# A nanobody against the strands and loops of HesB

A tyrosine stood on a strand of the target, the Fe-S cluster assembly protein HesB from Bacillaceae, where two loops of the starting nanobody met it: CDR1 through a hydrogen bond and CDR2 through a valine resting against it.

Target sequence: MHITPEAKQLINNILEEQEITGIRLYFKGISCEIPNIGLAFEEPFENDEMYEVDGVQVAMEASIVPYTNELMLDVHTTPYGPGLALVGAKEAE

Starting nanobody (VHH): QLQLVESGGGLVQAGGSMRLSCAASRNIDDAVLGWHRQAPGKQRELVAKIGVAPISYADSVKGRFTISRDNTKNTVYLQMNSLKVEDTAVYYCAALMAFEAKQYWGQGTQVTVSS

This is the structural model for those sequences.
């Protein structure tokens, strides 16, 4: 998994403002034979696997860890400003 | 944009109960949701927060307030029991939308606890 410099800065601004240590990736369900991976700004769960990805603390549910190797967390432009996108997962929007 | 509309506030006697609701205009499954309050002349403070799973409360409300969410109705709730005069405030619903990297606020609902 990789986090672009632009995404890292956006993430770090939120983490500082909300006073939390990192992001969490979790199993959201299955769509078209691939897992949907969610992202939340919340503290790790007890049984999460802990990683540091490009200087960002990332907690992952064990079930999704095998599917994260080629994920990229990037910034995308929206009408409301910059937002986050998980690239390489089937979940778009 | 995301609209958050609070309801359920009003006047209640001390020791009473009240349930606040906050309806979101679109899907909130991935949101970290919260209730904040602001008493006159005070700073806004976090009361309760519910993530995808974890729940936390301010010390002043632990054991008396319960936050919950119903994602099928795009709604977050605050059940307030054993209300005290000190709980009098405007209560605001908040949603931190992960992929928008943005926190949204409702307009607030007044809760007044009389002795």
């Amino acid at each position: 998994m990789h986090i672009t410099p632009e995404a890292k800065q956006l993430i770090n601004n939120i983490l500082e403002e909300q006073e939390i240590t990192g992001i969490r990736l979790y199993f959201k369900g299955i769509s078209c034979e691939i897992p949907n991976i969610g992202l939340a700004f919340e503290e790790p769960f007890e049984n999460d696997e802990m990683y540091e990805v490009d200087g960002v603390q990332v907690a992952m549910e064990a079930s999704i860890v095998p599917y994260t190797n080629e994920l990229m967390l990037d910034v995308h432009t929206t009408p409301y400003g910059p937002g986050l996108a998980l690239v390489g997962a089937k979940e778009a929007e | 944009q995301l609209q958050l509309v609070e309801s359920g506030g009003g006047l209640v006697q001390a020791g009473g109960s009240m349930r606040l609701s906050c309806a979101a205009s679109r899907n909130i499954d991935d949101a970290v949701l919260g209730w904040h309050r602001q008493a006159p002349g005070k700073q806004r403070e976090l009361v309760a927060k519910i993530g995808v799973a974890p729940i936390s409360y301010a010390d002043s409300v632990k054991g008396r307030f319960t936050i919950s969410r119903d994602n099928t109705k795009n709604t977050v709730y605050l059940q307030m029991n054993s209300l005290k005069v000190e709980d009098t405030a405007v209560y605001y619903c908040a949603a931190l939308m992960a992929f928008e990297a943005k926190q949204y606020w409702g307009q607030g609902t007044q809760v007044t606890v009389s002795s």

Residues were numbered sequentially along each chain, not by an antibody scheme. Structures and outcomes alike were computed rather than measured, so every effect on binding was at best a plausible prediction.

That tyrosine was target Tyr26. In the binder's CDR1, Asp30 hydrogen-bonded to it and formed a salt bridge with target Lys28. In CDR2, Val52, Ala53 and Pro54 ran from Tyr26 to the target loop carrying Glu42 and Phe45. CDR3 covered a largely hydrophobic surface made of target Leu39, Phe41, Leu84 and Leu86, and reached the helical residues Leu10, Ile14 and Gln18. Each variant was made from the best design up to that point, called the baseline, and compared with it.

## CDR3 at the helix and the leucine patch

Replacing binder Ala101 with Trp gave a large predicted loss. The alanine's methyl group had rested against target Leu10, whereas the tryptophan variant could not be placed on the target with confidence. An indole is many times bulkier than a methyl, and the likely reading was that the space beside the helix could not hold it. The starting design remained the baseline.

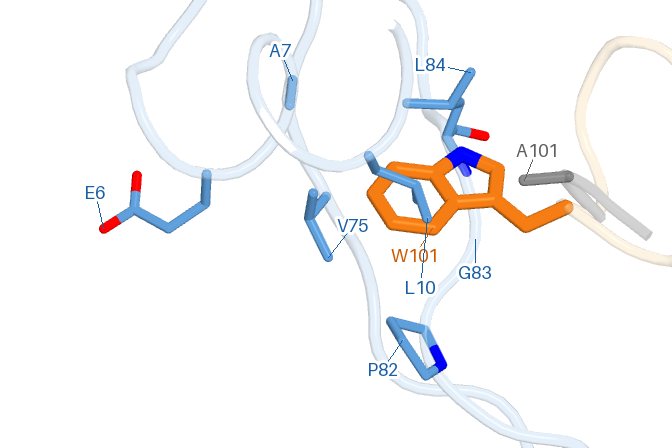
Ala101 to Trp laid onto the baseline pose near target Leu10, Pro82, Gly83 and Leu84, with the old side chain gray, the new one orange and target residues blue. The close-ups each come from a single predicted structure, whose polar contacts are dashed; only those that persist from model to model count as bonds in the text.

The next variant combined Ala53 to His, Phe99 to Thr and Ala101 to Trp in the binder, and it ranked far worse. In the baseline, Ala53 touched target Phe45, while Phe99 lay among target Leu39, Leu84 and Leu86 and made a backbone-to-backbone hydrogen bond with Leu84. No reliable pose emerged for the variant. Since Trp101 had caused a large loss alone, the result said little about the other two replacements.

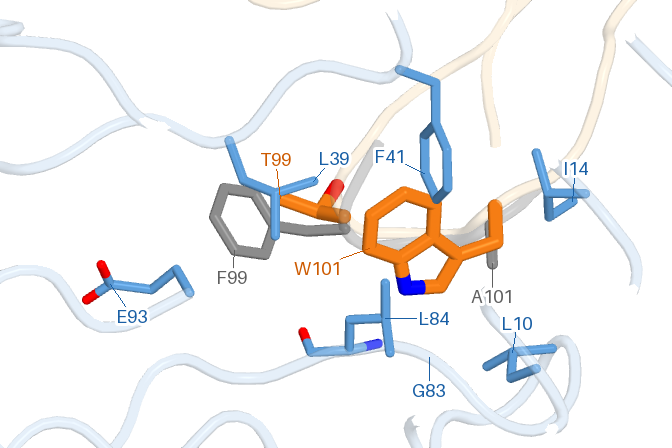
Ala101 to Trp and Phe99 to Thr laid onto the baseline pose, with target Leu10, Ile14, Leu39, Phe41 and Leu84.

On its own, binder Phe99 to Val scored below the baseline. The phenyl ring had spanned the three strand leucines of the target, and without it the nanobody's placement became uncertain. Valine is hydrophobic too, but it is short and branches next to the backbone, so it probably lacked the reach to cover this patch.

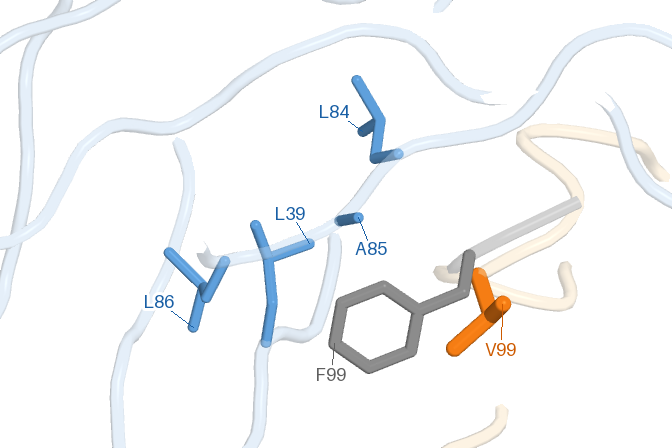
Phe99 to Val beside target Leu39, Leu84, Ala85 and Leu86.

Together, binder Asp29 to Gly, Phe99 to Tyr and Glu100 to Asp left the ranking about unchanged. Tyr99 kept the contacts with target Leu39 and Leu84, including the backbone bond to Leu84. It lost Leu86 but added a hydrogen bond to the backbone of Leu39. In CDR1, Asp29 had only grazed target Tyr26 and the glycine made no lasting contact, while either acid at position 100 merely skimmed the target around Pro82 and Gly83. Keeping an aromatic ring at 99 seemed to preserve what mattered. None of these replacements was carried forward.

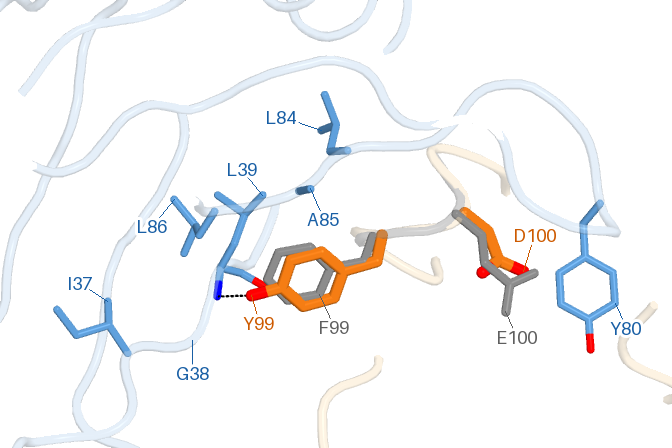
Phe99 to Tyr and Glu100 to Asp with target Leu39, Tyr80, Leu84 and Leu86.

## CDR1 and CDR2 around target Tyr26

A large predicted loss followed from binder Val32 to Arg, Val52 to Trp and Ala101 to Tyr. Val32 in CDR1 had brushed target Phe41 and Glu42. Val52 had leaned on target Tyr26 and Glu42, with a backbone hydrogen bond to the latter. All three replacements put large side chains where small ones had been, and the variant had no dependable pose. Crowding was a reasonable inference, though it could not be assigned to one position.

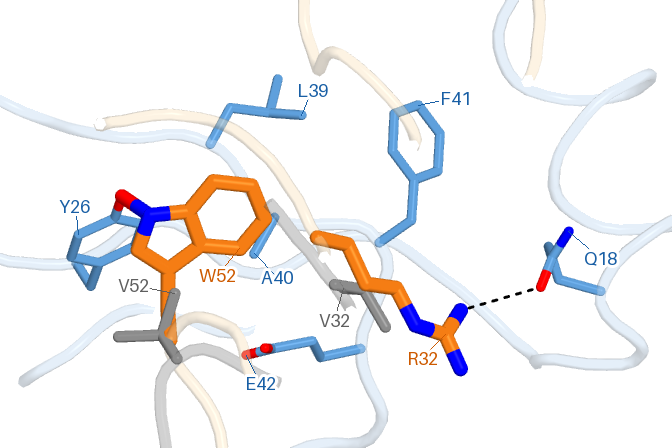
Val52 to Trp and Val32 to Arg with target Tyr26, Ala40, Phe41 and Glu42.

Binder Asp30 to His ranked worse. The aspartate had linked CDR1 to both Tyr26 and Lys28 of the target, and with histidine the complex was no longer confidently predicted. Histidine can form hydrogen bonds but offers no negative charge to a lysine, which suggested that the salt bridge helped hold this edge of the interface.

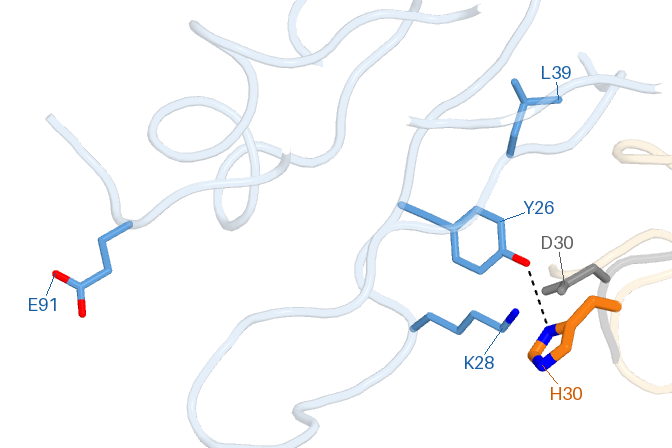
Asp30 to His near target Tyr26 and Lys28.

With Val52 to Pro, Glu100 to Tyr and Gln103 to Glu, the binder scored above the baseline. Pro52 stayed against target Tyr26 and reached Ala40, giving up the valine's backbone bond to Glu42. Tyr100 lay against the target loop residues Thr78 and Tyr80, whereas the glutamate had hardly met the target. Glu103 kept the hydrogen bond to target Gln18.

CDR3 also settled differently. Binder Ala98 gained a backbone bond with target Leu84, Phe99 left Leu39 and Leu84 for target His76, and Leu96 lost touch with target Ile14. Proline may have stiffened CDR2 and tyrosine added contact surface, but no single replacement could be credited. All three went into the new baseline.

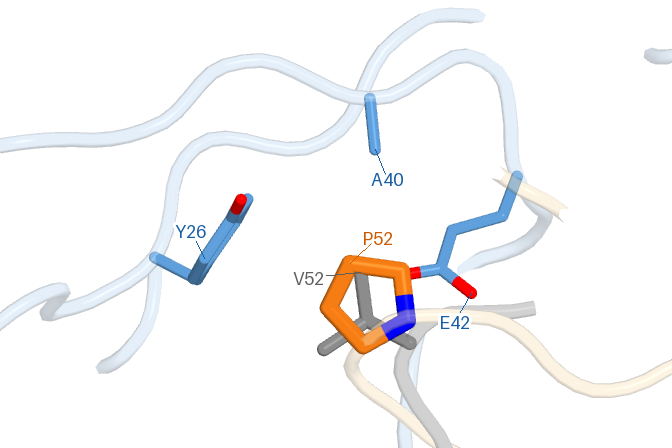
Val52 to Pro with target Tyr26, Ala40 and Glu42.

Changing binder Arg26 to Ile, Pro52 to Tyr and Lys102 to Phe produced a variant that ranked far worse. Arg26 in CDR1 had hydrogen-bonded to target Tyr80, Pro52 had fitted against target Tyr26 and Ala40, and Lys102 in CDR3 had only brushed target Ile14. The variant found no trustworthy pose. The loss of a hydrogen-bond donor and the extra bulk at 52 were both possible causes.

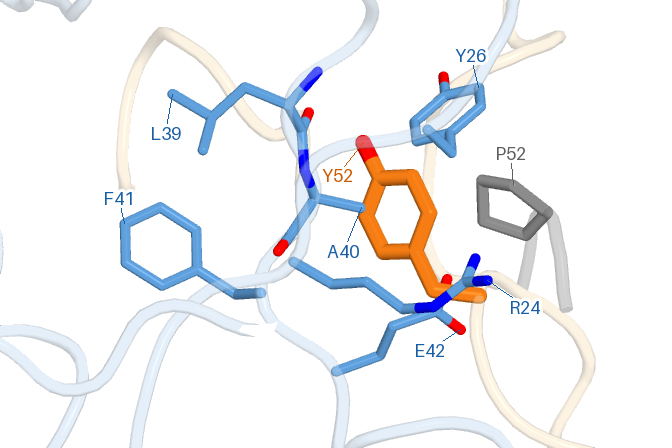
Pro52 to Tyr laid onto the baseline pose, among target Arg24, Tyr26, Ala40 and Glu42.

## CDR2 and the target loop from Glu42 to Phe45

Binder Pro52 to Leu, Pro54 to Asp and Glu103 to Arg scored far below the baseline. Beforehand, the prolines had rested on target Tyr26, Ala40 and Phe45, and Glu103 had bonded to target Gln18. Afterwards the pose was too uncertain to read. Asp54 would have brought a negative charge near target Glu42 and Glu43, so repulsion was plausible, but the larger residue at 52 or the charge reversal at 103 could equally have been responsible.

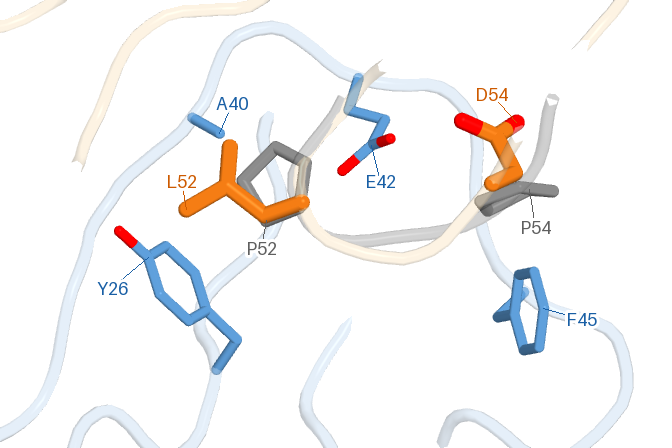
Pro52 to Leu and Pro54 to Asp with target Tyr26, Ala40, Glu42 and Phe45.

The variant carrying binder Pro52 to Val, Pro54 to Arg and Tyr100 to Glu came out about level with the baseline. Two of these replacements restored starting residues, and much of the starting arrangement returned. Val52 regained its backbone bond to target Glu42, Phe99 moved from target His76 back to Leu39 and Leu84, and Leu96 met target Ile14 again. Glu100 gave up the tyrosine's contacts with target Thr78 and Tyr80. Arg54 left target Phe45 to lie along Glu43 and hydrogen-bond to the backbone of Pro44. Gains and losses may have cancelled, and the baseline was kept.

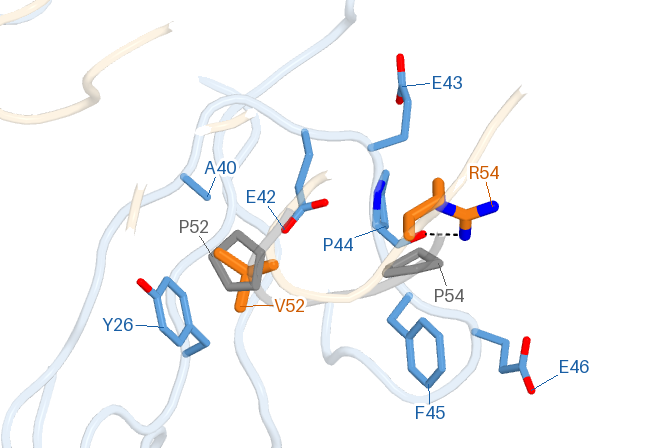
Pro54 to Arg and Pro52 to Val with target Tyr26, Glu42, Glu43, Pro44 and Phe45.

For binder Pro54 to Leu, Leu96 to Lys and Lys102 to Arg, the prediction was a large loss. Pro54 had touched target Phe45, Leu96 in CDR3 had sat against target Gln18 and Phe41, and Lys102 had been peripheral. The variant could not be reliably positioned. Placing a charged lysine against Phe41 looked the most costly change on chemical grounds, although it was never tried alone.

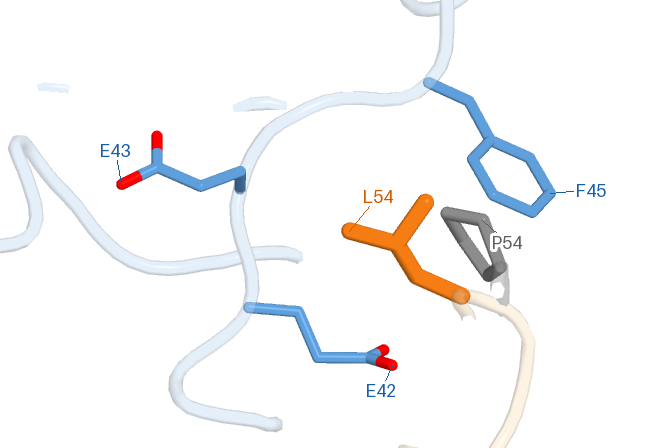
Pro54 to Leu beside target Glu42, Glu43 and Phe45.

Taken together, binder Arg26 to Tyr, Asp30 to Trp and Pro52 to Ser ranked worse. The nanobody shifted on the target. Trp30 lay over target Gly38, Leu39 and Leu84 through Leu86, in place of the aspartate's polar links to target Tyr26 and Lys28. The binder's new Tyr26 made no steady contact where the arginine had bonded to target Tyr80. Ser52 stayed by target Tyr26 and hydrogen-bonded to Arg24, while binder Gln1 and Ala101 parted from target Tyr80 and Gly83, respectively. The new hydrophobic contacts apparently did not repay what was given up.

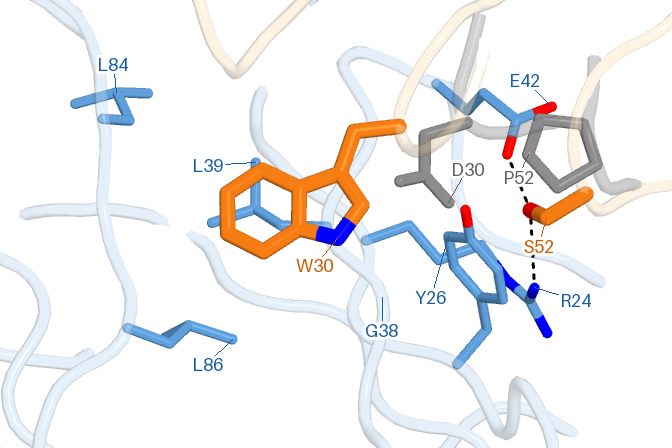
Asp30 to Trp and Pro52 to Ser with target Arg24, Tyr26, Leu39, Leu84 and Leu86.

A single replacement, binder Pro54 to His, brought a predicted gain. Proline had only rested on target Phe45. Histidine kept that contact, lay against Glu42 with a backbone hydrogen bond to it, and hydrogen-bonded to the backbone of Glu43 and Pro44. Elsewhere, binder Pro52 picked up target Glu42, Ala53 reached Arg24, and Leu96 recovered Ile14. Unlike proline, histidine can donate hydrogen bonds from both backbone and side chain, and its flat ring can still sit beside a phenylalanine. That combination probably suited the exposed backbone of this loop. His54 joined the baseline.

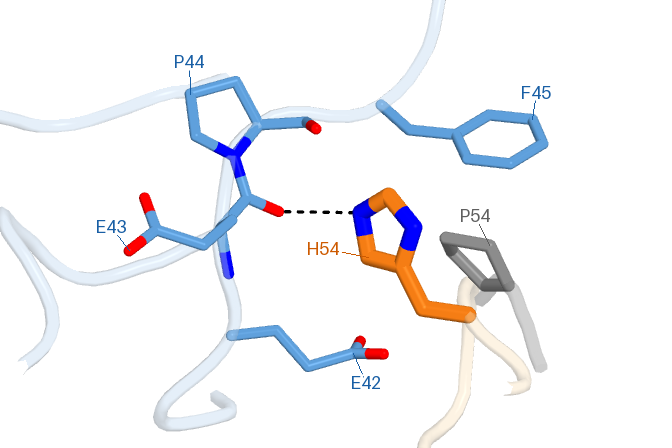
Pro54 to His along target Glu42, Glu43, Pro44 and Phe45.

## The strand surface beneath CDR3

Binder Phe99 to Trp ranked better. In the baseline, the phenylalanine had been sitting at target His76, away from the leucines it covered at the start. Tryptophan returned to that patch and spread over target Gly38, Leu39, Leu84, Ala85 and Leu86, taking over the backbone bond with Leu84 from binder Ala98. The broad indole seemed to fit the surface well, consistent with the earlier loss for valine and the tolerance of tyrosine.

Other binder residues adjusted too. Arg26 hydrogen-bonded to target Tyr80, Asp29 formed a salt bridge with target Lys28, and Ala101 touched target Leu84, while Val32 eased off target Glu42. Trp99 was carried forward.

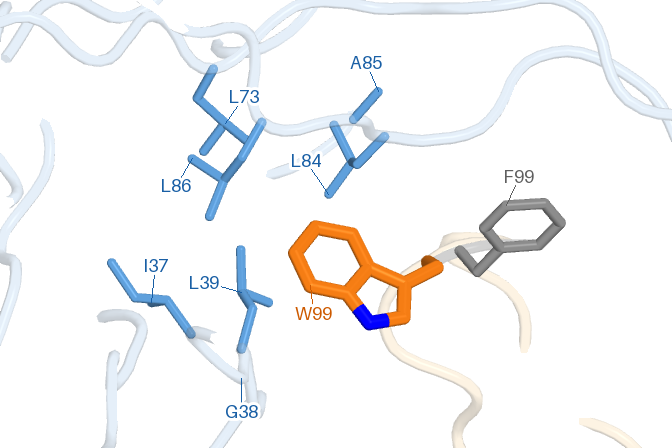
Phe99 to Trp over target Gly38, Leu39, Leu84, Ala85 and Leu86.

## The flanks at target Arg24 and Tyr80

Binder Pro52 to Lys scored far below this baseline. Lysine still touched target Tyr26 and made a backbone bond to Glu42, but the contact with Ala40 was gone. Binder Ala53 also lost target Arg24, and Asp29 lost its salt bridge with target Lys28. A long, positive side chain may have been unwelcome near Arg24, though these modest contact changes only partly explained so large a loss.

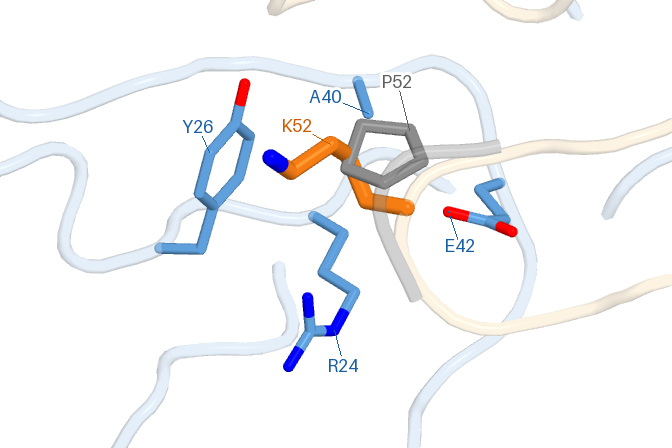
Pro52 to Lys among target Arg24, Tyr26, Ala40 and Glu42.

One position earlier in CDR2, binder Gly51 to Leu ranked far worse. The glycine had made only glancing contact with target Glu42, yet the leucine variant had no convincing pose, so lost contacts did not account for the result. Glycine may have allowed a backbone shape or a close approach that leucine could not.

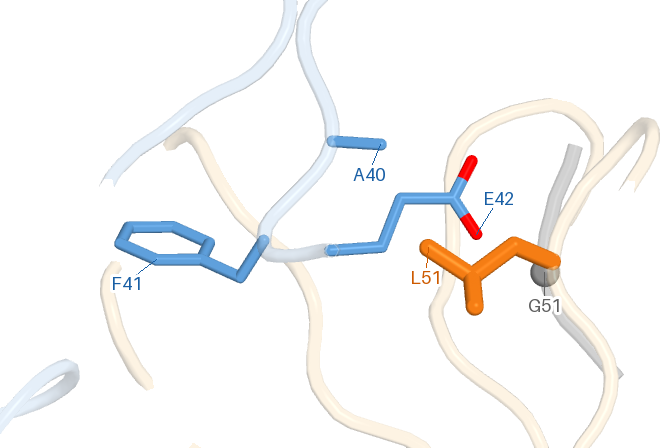
Gly51 to Leu laid onto the baseline pose, beside target Ala40, Phe41 and Glu42.

Returning binder Tyr100 to Glu made no appreciable difference to the ranking. Glutamate still lay against target Tyr80 but no longer against Thr78, and binder Arg26 lost its hydrogen bond to Tyr80. In this setting, at least, the aromatic ring appeared dispensable. Tyr100 stayed in the baseline.

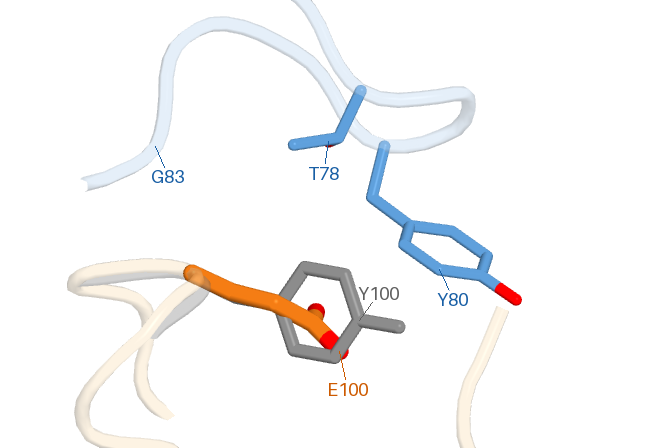
Tyr100 to Glu with target Thr78, Tyr80 and Gly83.

Binder Ala53 to Trp resulted in a predicted loss. Tryptophan kept the alanine's contacts with target Arg24 and Phe45 and its backbone bond to Glu42, and it added a contact with target Tyr26. The contacts therefore did not explain the outcome, although fitting the ring may have strained CDR2. Ala53 was retained.

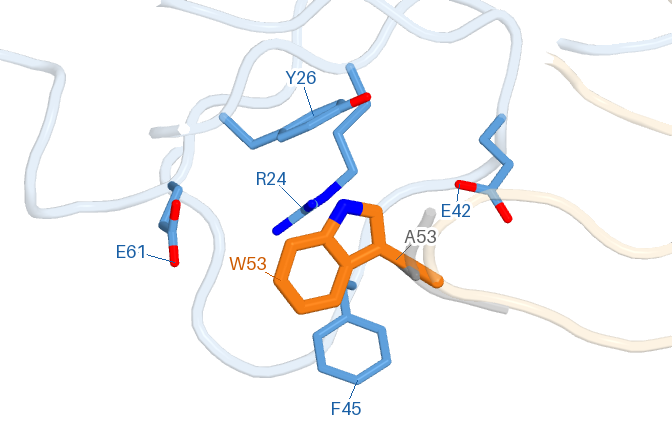
Ala53 to Trp with target Arg24, Tyr26, Glu42 and Phe45.

## The whole interface

The best design overall was the baseline established by Phe99 to Trp. It also carried Val52 to Pro, Pro54 to His, Glu100 to Tyr and Gln103 to Glu. It ranked far better than the starting nanobody, and its interface was predicted with confidence.

Final sequence: QLQLVESGGGLVQAGGSMRLSCAASRNIDDAVLGWHRQAPGKQRELVAKIGPAHISYADSVKGRFTISRDNTKNTVYLQMNSLKVEDTAVYYCAALMAWYAKEYWGQGTQVTVSS

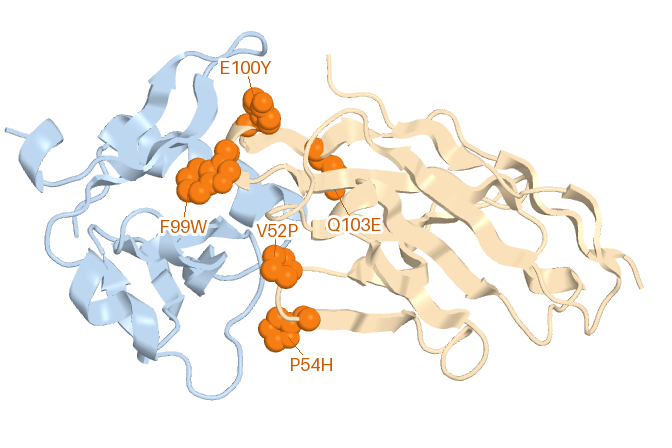
The whole final complex, with the target pale blue, the binder pale orange and the side chains that differed from the start as orange spheres.

The predictions favored a large aromatic residue at binder position 99, best of all tryptophan, across target Leu39, Leu84 and Leu86. They also favored histidine at 54, bonding to the target's loop backbone while touching Phe45. Each preference was supported by a single replacement. At position 30 they favored keeping an acid to engage target Tyr26 and Lys28.

Around those anchors, the favored binder residues were compact: glycine at 51, proline or valine at 52, and alanine at 53 and 101. Leu96 and Ala98 covered target Phe41, and glutamine or glutamate at 103 bonded to target Gln18, though none of these three positions was varied alone. Position 100 accepted either tyrosine or glutamate.

The changes to avoid, as far as the predictions went, were bulk at binder positions 51, 53 or 101, lysine at 52, a short side chain at 99, removal of the acid at 30 and, less certainly, a charge at 96.